Q: How can a nanobody grip a site that mixes greasy side chains with polar groups, whose hydrogen bonds to water must be replaced when they are buried? The target is a YCII-related domain-containing protein from Micrococcaceae.

Target sequence: MPQFMISVWHAPGIQQRPTGPYGSEEEMQAAFQAVGEFNEQLQAEGAWVFACGLDAPELASVVDGRREEPRVTQGPLAKSMESMGGFWIVEASGPEQAREIATRASRACGQRVELRPLQG

Starting nanobody: QVQLVESGGGMVQPGGSLRLSCAASGFIFSHSPMSWVRRAPGKGPEWVSTISYLGDSTDYADSVKGRFTISRDNAKNTLYLQMNSLKPEDTALYYCAKRDGWIPNAKIYWGQGTQVTVSS

Co-folded model of the target and the binder:
């Protein structure tokens, strides 16, 4: 069964905000409820593999061991405006079903998601 | 296992002050935003305040702004709520809540609560 990653990305500083990516506590609580329901649905459908949130990107480090002297620097790898905040790994019969699952994930959390097939 | 233990509640007269504490264990406290939530008799949960994982960003419900101050001591794994100018409307069971700013499972972890009663 093909597997896909569905990931949520945040601009710098979003996870430091009291309500994260949401505009209010009420909006955040509603999203958490909807995500919980979506997760239960995935498990009932047999599509659930794994899901996890990541700590803030300011807590990441970049490790470069390609040279004789390894380098470690604080913060996220990319200088882009967004870093990964969390992800699902799901099983789907193909890209069409994977897009349907990702659509439900996006609606539940109220954010854009990236859908990417796993190699396999 | 996440454990949150609230303390510091009690009975006070209107205009009085209390300081609530929450001892946290079972997770990396300094990586997690934290909140206070209260439940008045016959009501559902009401968000009170949230603090970022570094303690450098705070937010409050309009009903408590200017009277309550949230703070944290990451070295002691402890969350605080200083409550001043207390009103009868502040009577509630107060809970400490662990808030992962973003998780696909969307779980909120709660303590047992500490009772605050404001009356003549």
């Amino acid at each position: 069964m093909p597997q896909f990653m569905i990931s949520v990305w945040h601009a710098p500083g979003i996870q430091q905000r009291p309500t994260g990516p949401y505009g209010s506590e009420e909006e955040m609580q509603a999203a958490f409820q909807a995500v919980g329901e979506f997760n239960e649905q995935l498990q009932a459908e047999g599509a659930w593999v794994f899901a996890c949130g990541l700590d803030a990107p300011e807590l990441a480090s970049v490790v470069d061991g390609r040279r004789e002297e390894p380098r470690v620097t604080q913060g996220p790898l990319a200088k882009s405006m967004e870093s990964m905040g969390g992800f699902w790994i799901v099983e789907a019969s193909g890209p069409e079903q994977a897009r349907e699952i990702a659509t439900r994930a996006s609606r539940a959390c109220g954010q854009r998601v990236e859908l990417r097939p796993l190699q396999g | 296992q996440v454990q949150l233990v609230e303390s510091g509640g009690g009975m006070v007269q209107p205009g009085g002050s209390l300081r609530l504490s929450c001892a946290a264990s079972g997770f990396i406290f300094s990586h997690s935003p934290m909140s206070w939530v209260r439940r008045a008799p016959g009501k559902g949960p009401e968000w009170v305040s949230t603090i970022s994982y570094l303690g450098d960003s705070t937010d409050y419900a309009d009903s408590v702004k200017g009277r309550f101050t949230i703070s944290r001591d990451n070295a002691k794994n402890t969350l605080y709520l200083q409550m001043n100018s207390l009103k009868p409307e502040d009577t509630a069971l107060y809970y400490c809540a662990k808030r992962d700013g973003w998780i696909p499972n969307a779980k909120i972890y709660w303590g047992q609560g500490t009772q605050v009663t404001v009356s003549s």

A: It has to match both shape and polarity. All structures and outcomes here are computed, with nothing measured at the bench. Numbering is sequential along each chain, not by an antibody scheme. Each step modifies the best design so far, the incumbent, and is compared with it.

Q: Is binding preserved, improved or reduced following A106P?

A: Preserved, by prediction, so the incumbent stays. Alanine and proline at this CDR3 position both rest against target F32 and V35. Binder W102 and I108 lose some contact, at no evident net cost.

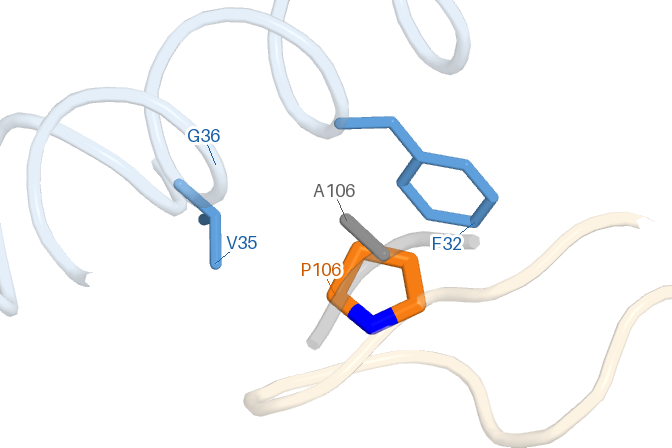
A106P beside target F32, V35 and G36, with the old side chain gray, the new one orange and target residues blue. Only one of the repeated predictions is pictured each time, with dashes for its possible hydrogen bonds; the description keeps to bonds found in a majority of the models.

Q: I'm worried S52N might wreck binding. Should I be?

A: No, predicted binding improves greatly, and this becomes the incumbent. In CDR2, serine only grazes target Q16, whereas asparagine lies against it and hydrogen-bonds to its backbone. The amide's longer reach probably explains the gain, though CDR3 contacts also shift.

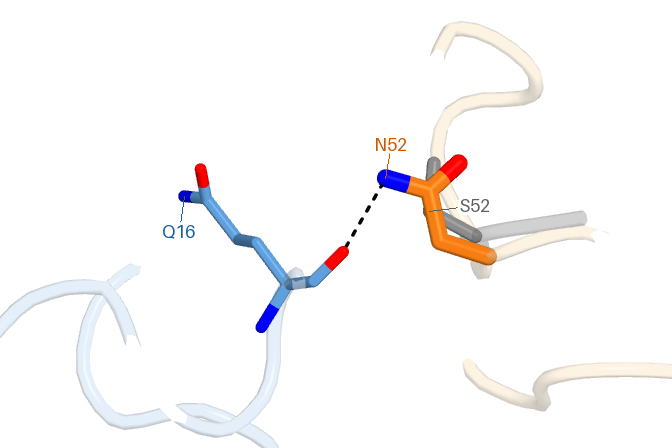
S52N beside target Q16.

Q: Hypothetically, would P104V make binding worse or better?

A: Worse, in the model, so proline stays. This CDR3 residue keeps its backbone hydrogen bond to target N39 and trades target G53 for A51 and F87. Meanwhile binder W102 loses target V8, H10 and G85, which may outweigh the new contacts.

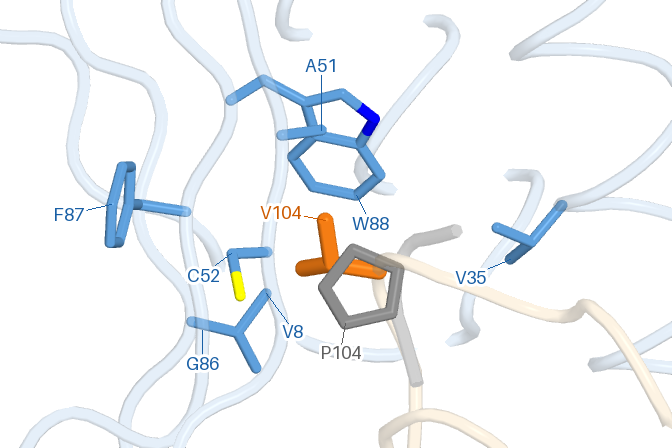
P104V among target V8, V35, A51, C52, F87 and W88.

Q: Would the W102F variant bind better or worse than the incumbent?

A: Worse, by prediction, and it is dropped. The CDR3 tryptophan touches target residues including V8, H10, Y22 and W88, and hydrogen-bonds to the G85 backbone. Phenylalanine, smaller and lacking a donor, moves toward target T19, G20 and M28, apparently a poor exchange in this design.

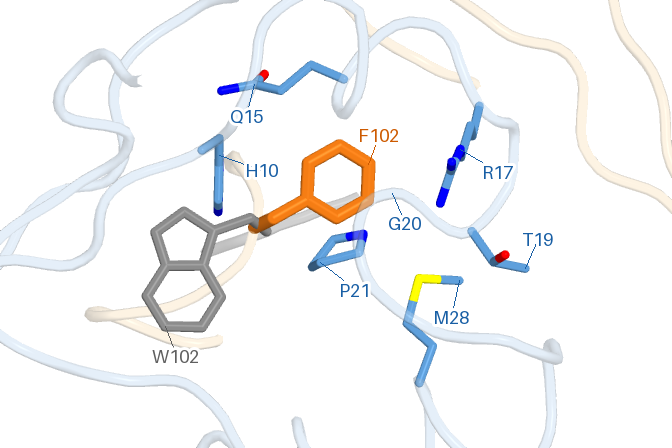
W102F with target H10, Q15, T19, G20, P21 and M28.

Q: Rate P33H with A106P: helps, hurts or neutral?

A: The pair is predicted to help, and both substitutions carry forward. In CDR1, P33 has no steady contact, while histidine touches target Q16 and hydrogen-bonds to the backbone of Q15 and R17. Binder P106 adds target F32 alongside V35. The earlier neutral A106P result points toward histidine, but P33H is not tried alone.

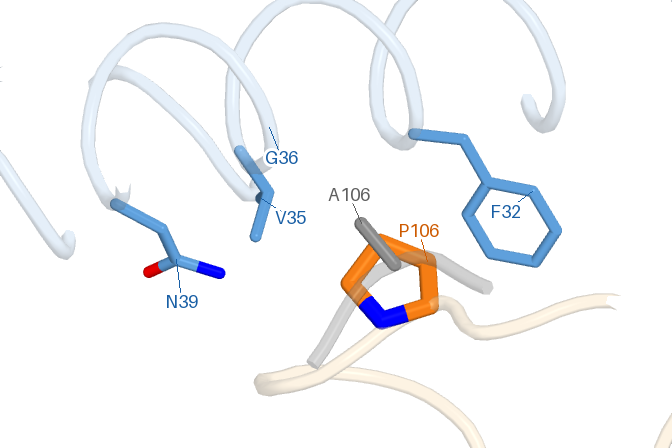
A106P near target F32, V35, G36 and N39.

Q: Does N52H preserve, improve or reduce binding?

A: It sharply reduces predicted binding, so asparagine stays. Asparagine bonds to the target Q16 backbone, whereas the histidine variant cannot be placed reliably. The ring may fit badly, but no dependable contacts confirm that.

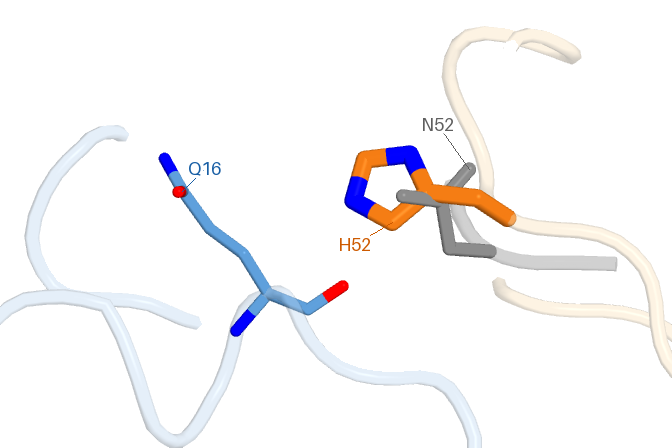
N52H beside target Q16.

Q: Should I worry about W102F on the present incumbent?

A: No, it seems to leave modelled binding alone, though it is not adopted. Here tryptophan lacks the bond to target G85, so there may be less to lose. Both rings touch target P21, M28 and F32, with phenylalanine exchanging Y22 for T19 and G20.

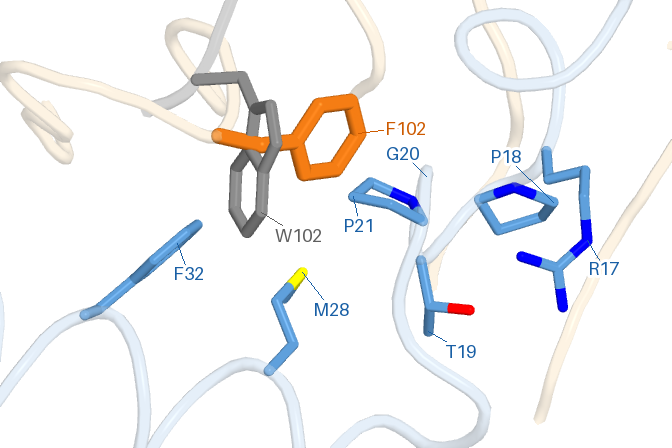
W102F with target T19, G20, P21, M28 and F32.

Q: Would N52D make this a worse binder or a better one?

A: Far worse, the prediction says, and it is rejected. Aspartate touches target P18 but loses the bond to the Q16 backbone. It resembles asparagine in size, so the missing donor or added charge is the likely cause.

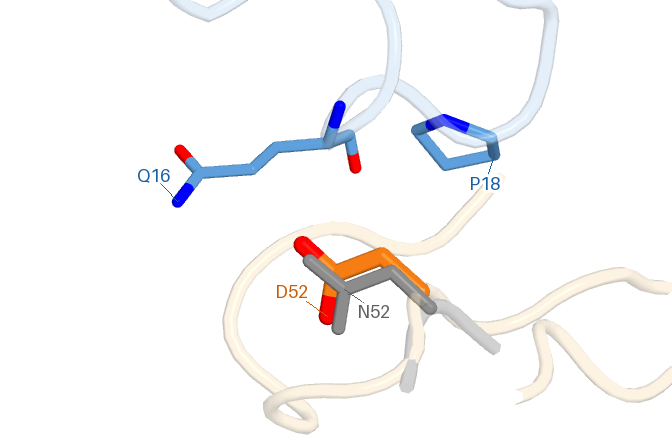
N52D beside target Q16 and P18.

Q: Would a variant with T50I and P106E bind better or worse than the incumbent?

A: Worse, as modelled, so neither is kept. At CDR2 position 50, either residue touches target P18. Glutamate at 106 gives up proline's contacts with target F32 and V35. Charge suits that oily patch poorly, but the two effects cannot be separated.

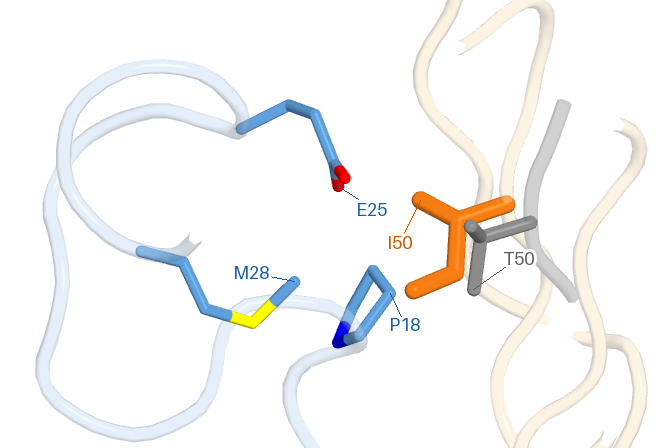
T50I near target P18, E25 and M28.

Q: Does P104V help, hurt or do nothing on this incumbent?

A: It helps predicted binding and is carried forward. Valine trades target A51 for V8, and its backbone now bonds to W88 as well as N39. Unlike proline, valine has a backbone NH to donate. Since the same substitution hurts earlier, the benefit seems to depend on binder H33, P106 or both.

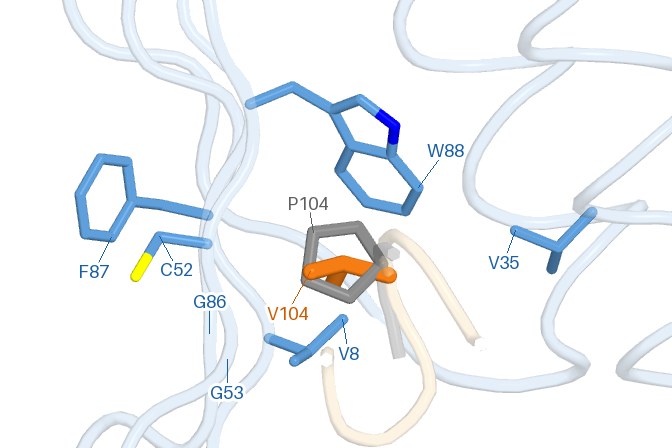
P104V among target V8, C52, G86, F87 and W88.

Q: Is binding preserved, improved or reduced after H31I?

A: Reduced, in the model, so histidine stays. Both residues touch target L59 from CDR1, but isoleucine cannot make the hydrogen bond to target D55, which probably accounts for the loss.

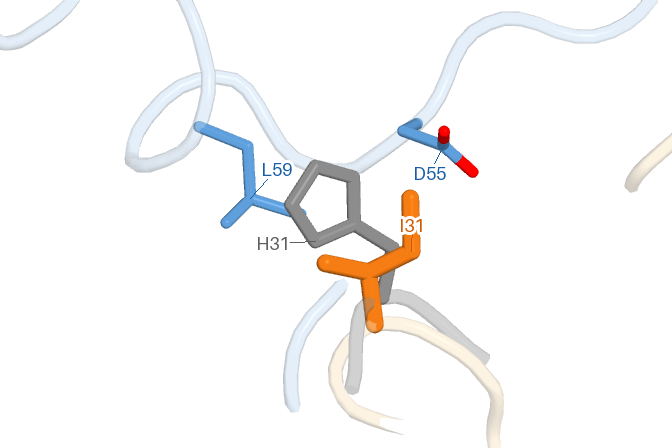
H31I beside target D55 and L59.

Q: I'm afraid T50R could spoil binding. Could it?

A: Yes, binding is predicted to worsen, and threonine remains. Arginine keeps target P18, adds T19 and forms a salt bridge with E25. However, binder Y53 loses its hydrogen bond to target Q16, and binder S57 leaves P18. The bulk may unsettle CDR2.

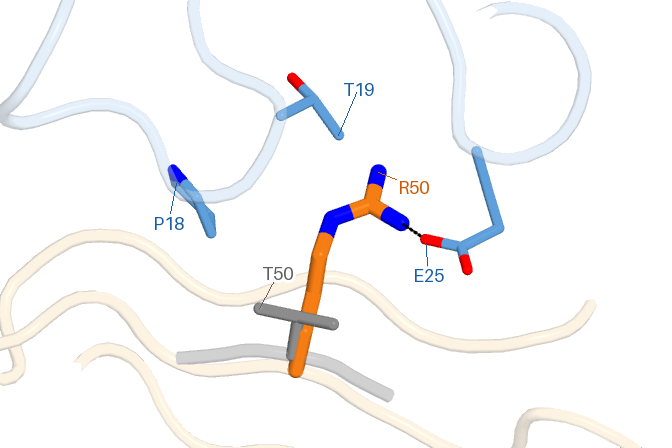
T50R with target P18, T19 and E25.

Q: Suppose the substitution is I103R: worse or better?

A: Far worse, by prediction, and it is discarded. This CDR3 isoleucine nestles among target V8, P21, Y22 and F32, while arginine merely brushes F32. Hydrogen bonds from binder W102 to target H10 and from binder V104 to target W88 also disappear. This hydrophobic pocket seems unable to accommodate a long, charged side chain.

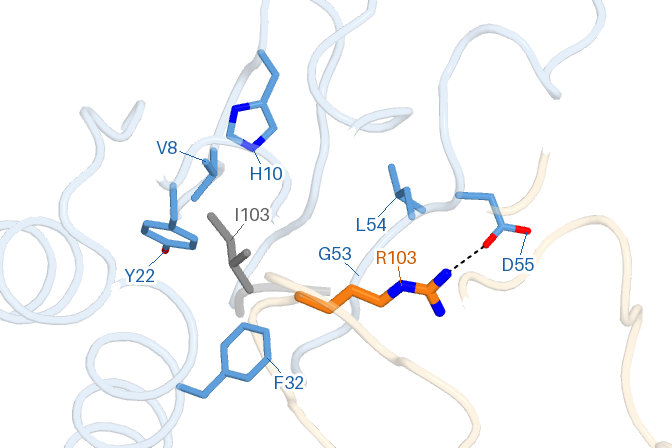
I103R with target V8, H10, Y22 and F32.

Q: Would the R99G variant bind better or worse than the incumbent?

A: Neither; it is predicted to be about the same, and the incumbent stands. Glycine gives up this CDR3 arginine's contacts with target M28 and F32, suggesting that they add little overall.

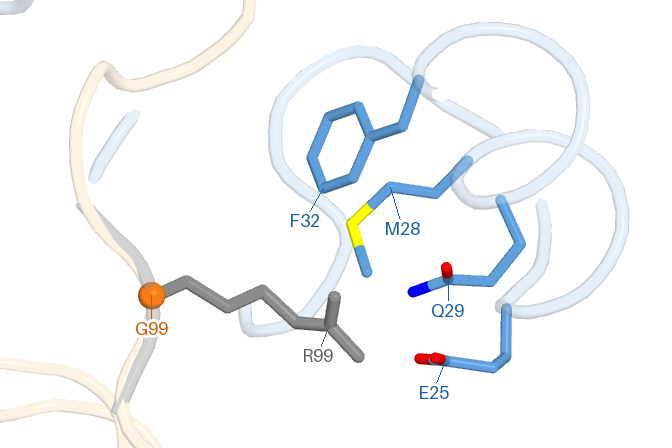
R99G near target E25, M28, Q29 and F32.

Q: How does L54Q rate: helpful, harmful or neutral?

A: Neutral, as computed, so leucine stays. Glutamine settles against target Q16, which the CDR2 leucine hardly reaches, but the closer contact brings no evident benefit.

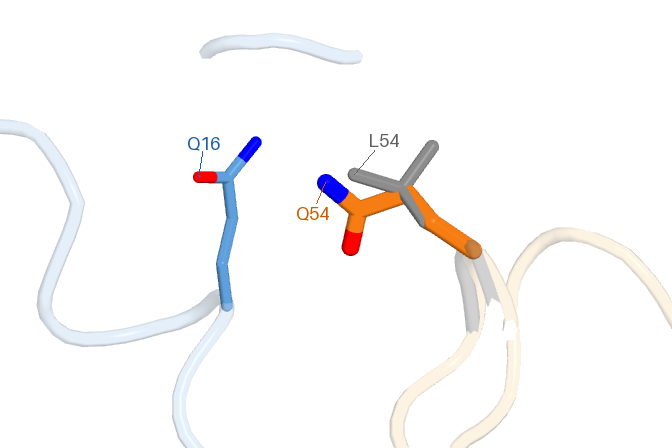
L54Q beside target Q16.

Q: Do I103R and N105Y together preserve, improve or reduce binding?

A: They greatly reduce predicted binding, and neither is kept. Arginine retains only target F32 from isoleucine's pocket. In CDR3, Y105 meets target W48 but loses asparagine's bond to N39 and contact with A51. I103R alone is damaging enough to explain this, leaving tyrosine's effect unclear.

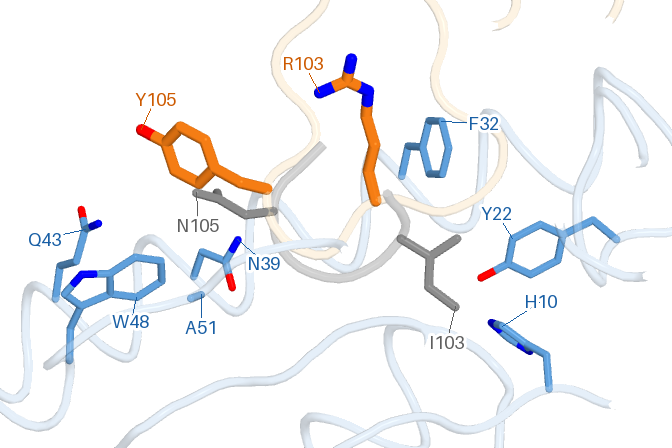
I103R and N105Y with target Y22, F32, N39, W48 and A51.

Q: Which design comes out best overall?

A: The one carrying P33H, S52N, P104V and A106P. It is predicted to bind far better than the start, with a confidently modelled interface.

Its sequence: QVQLVESGGGMVQPGGSLRLSCAASGFIFSHSHMSWVRRAPGKGPEWVSTINYLGDSTDYADSVKGRFTISRDNAKNTLYLQMNSLKPEDTALYYCAKRDGWIVNPKIYWGQGTQVTVSS

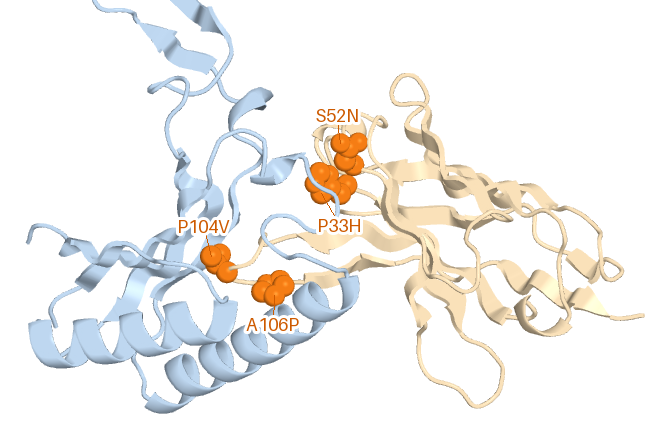
The final complex, with the target pale blue, the binder pale orange and side chains that differ from the start as orange spheres.

Q: So what does this target want from a binder?

A: The predictions favor hydrogen-bonding side chains in CDR1 and CDR2: H33 and N52 for the target backbone from Q15 to R17, and H31 for target D55.

In CDR3 they favor a hydrophobic surface. Binder I103 fills the pocket of target V8, P21, Y22 and F32, while binder P106 covers target F32 and V35. With H33 and P106 present, valine at 104 offers both packing and backbone bonds to target N39 and W88. Tryptophan is the safer aromatic at 102.

They disfavor arginine at binder positions 103 and 50, histidine or aspartate at 52, and isoleucine at 31. Even a new salt bridge may not repay the disturbance of neighboring contacts.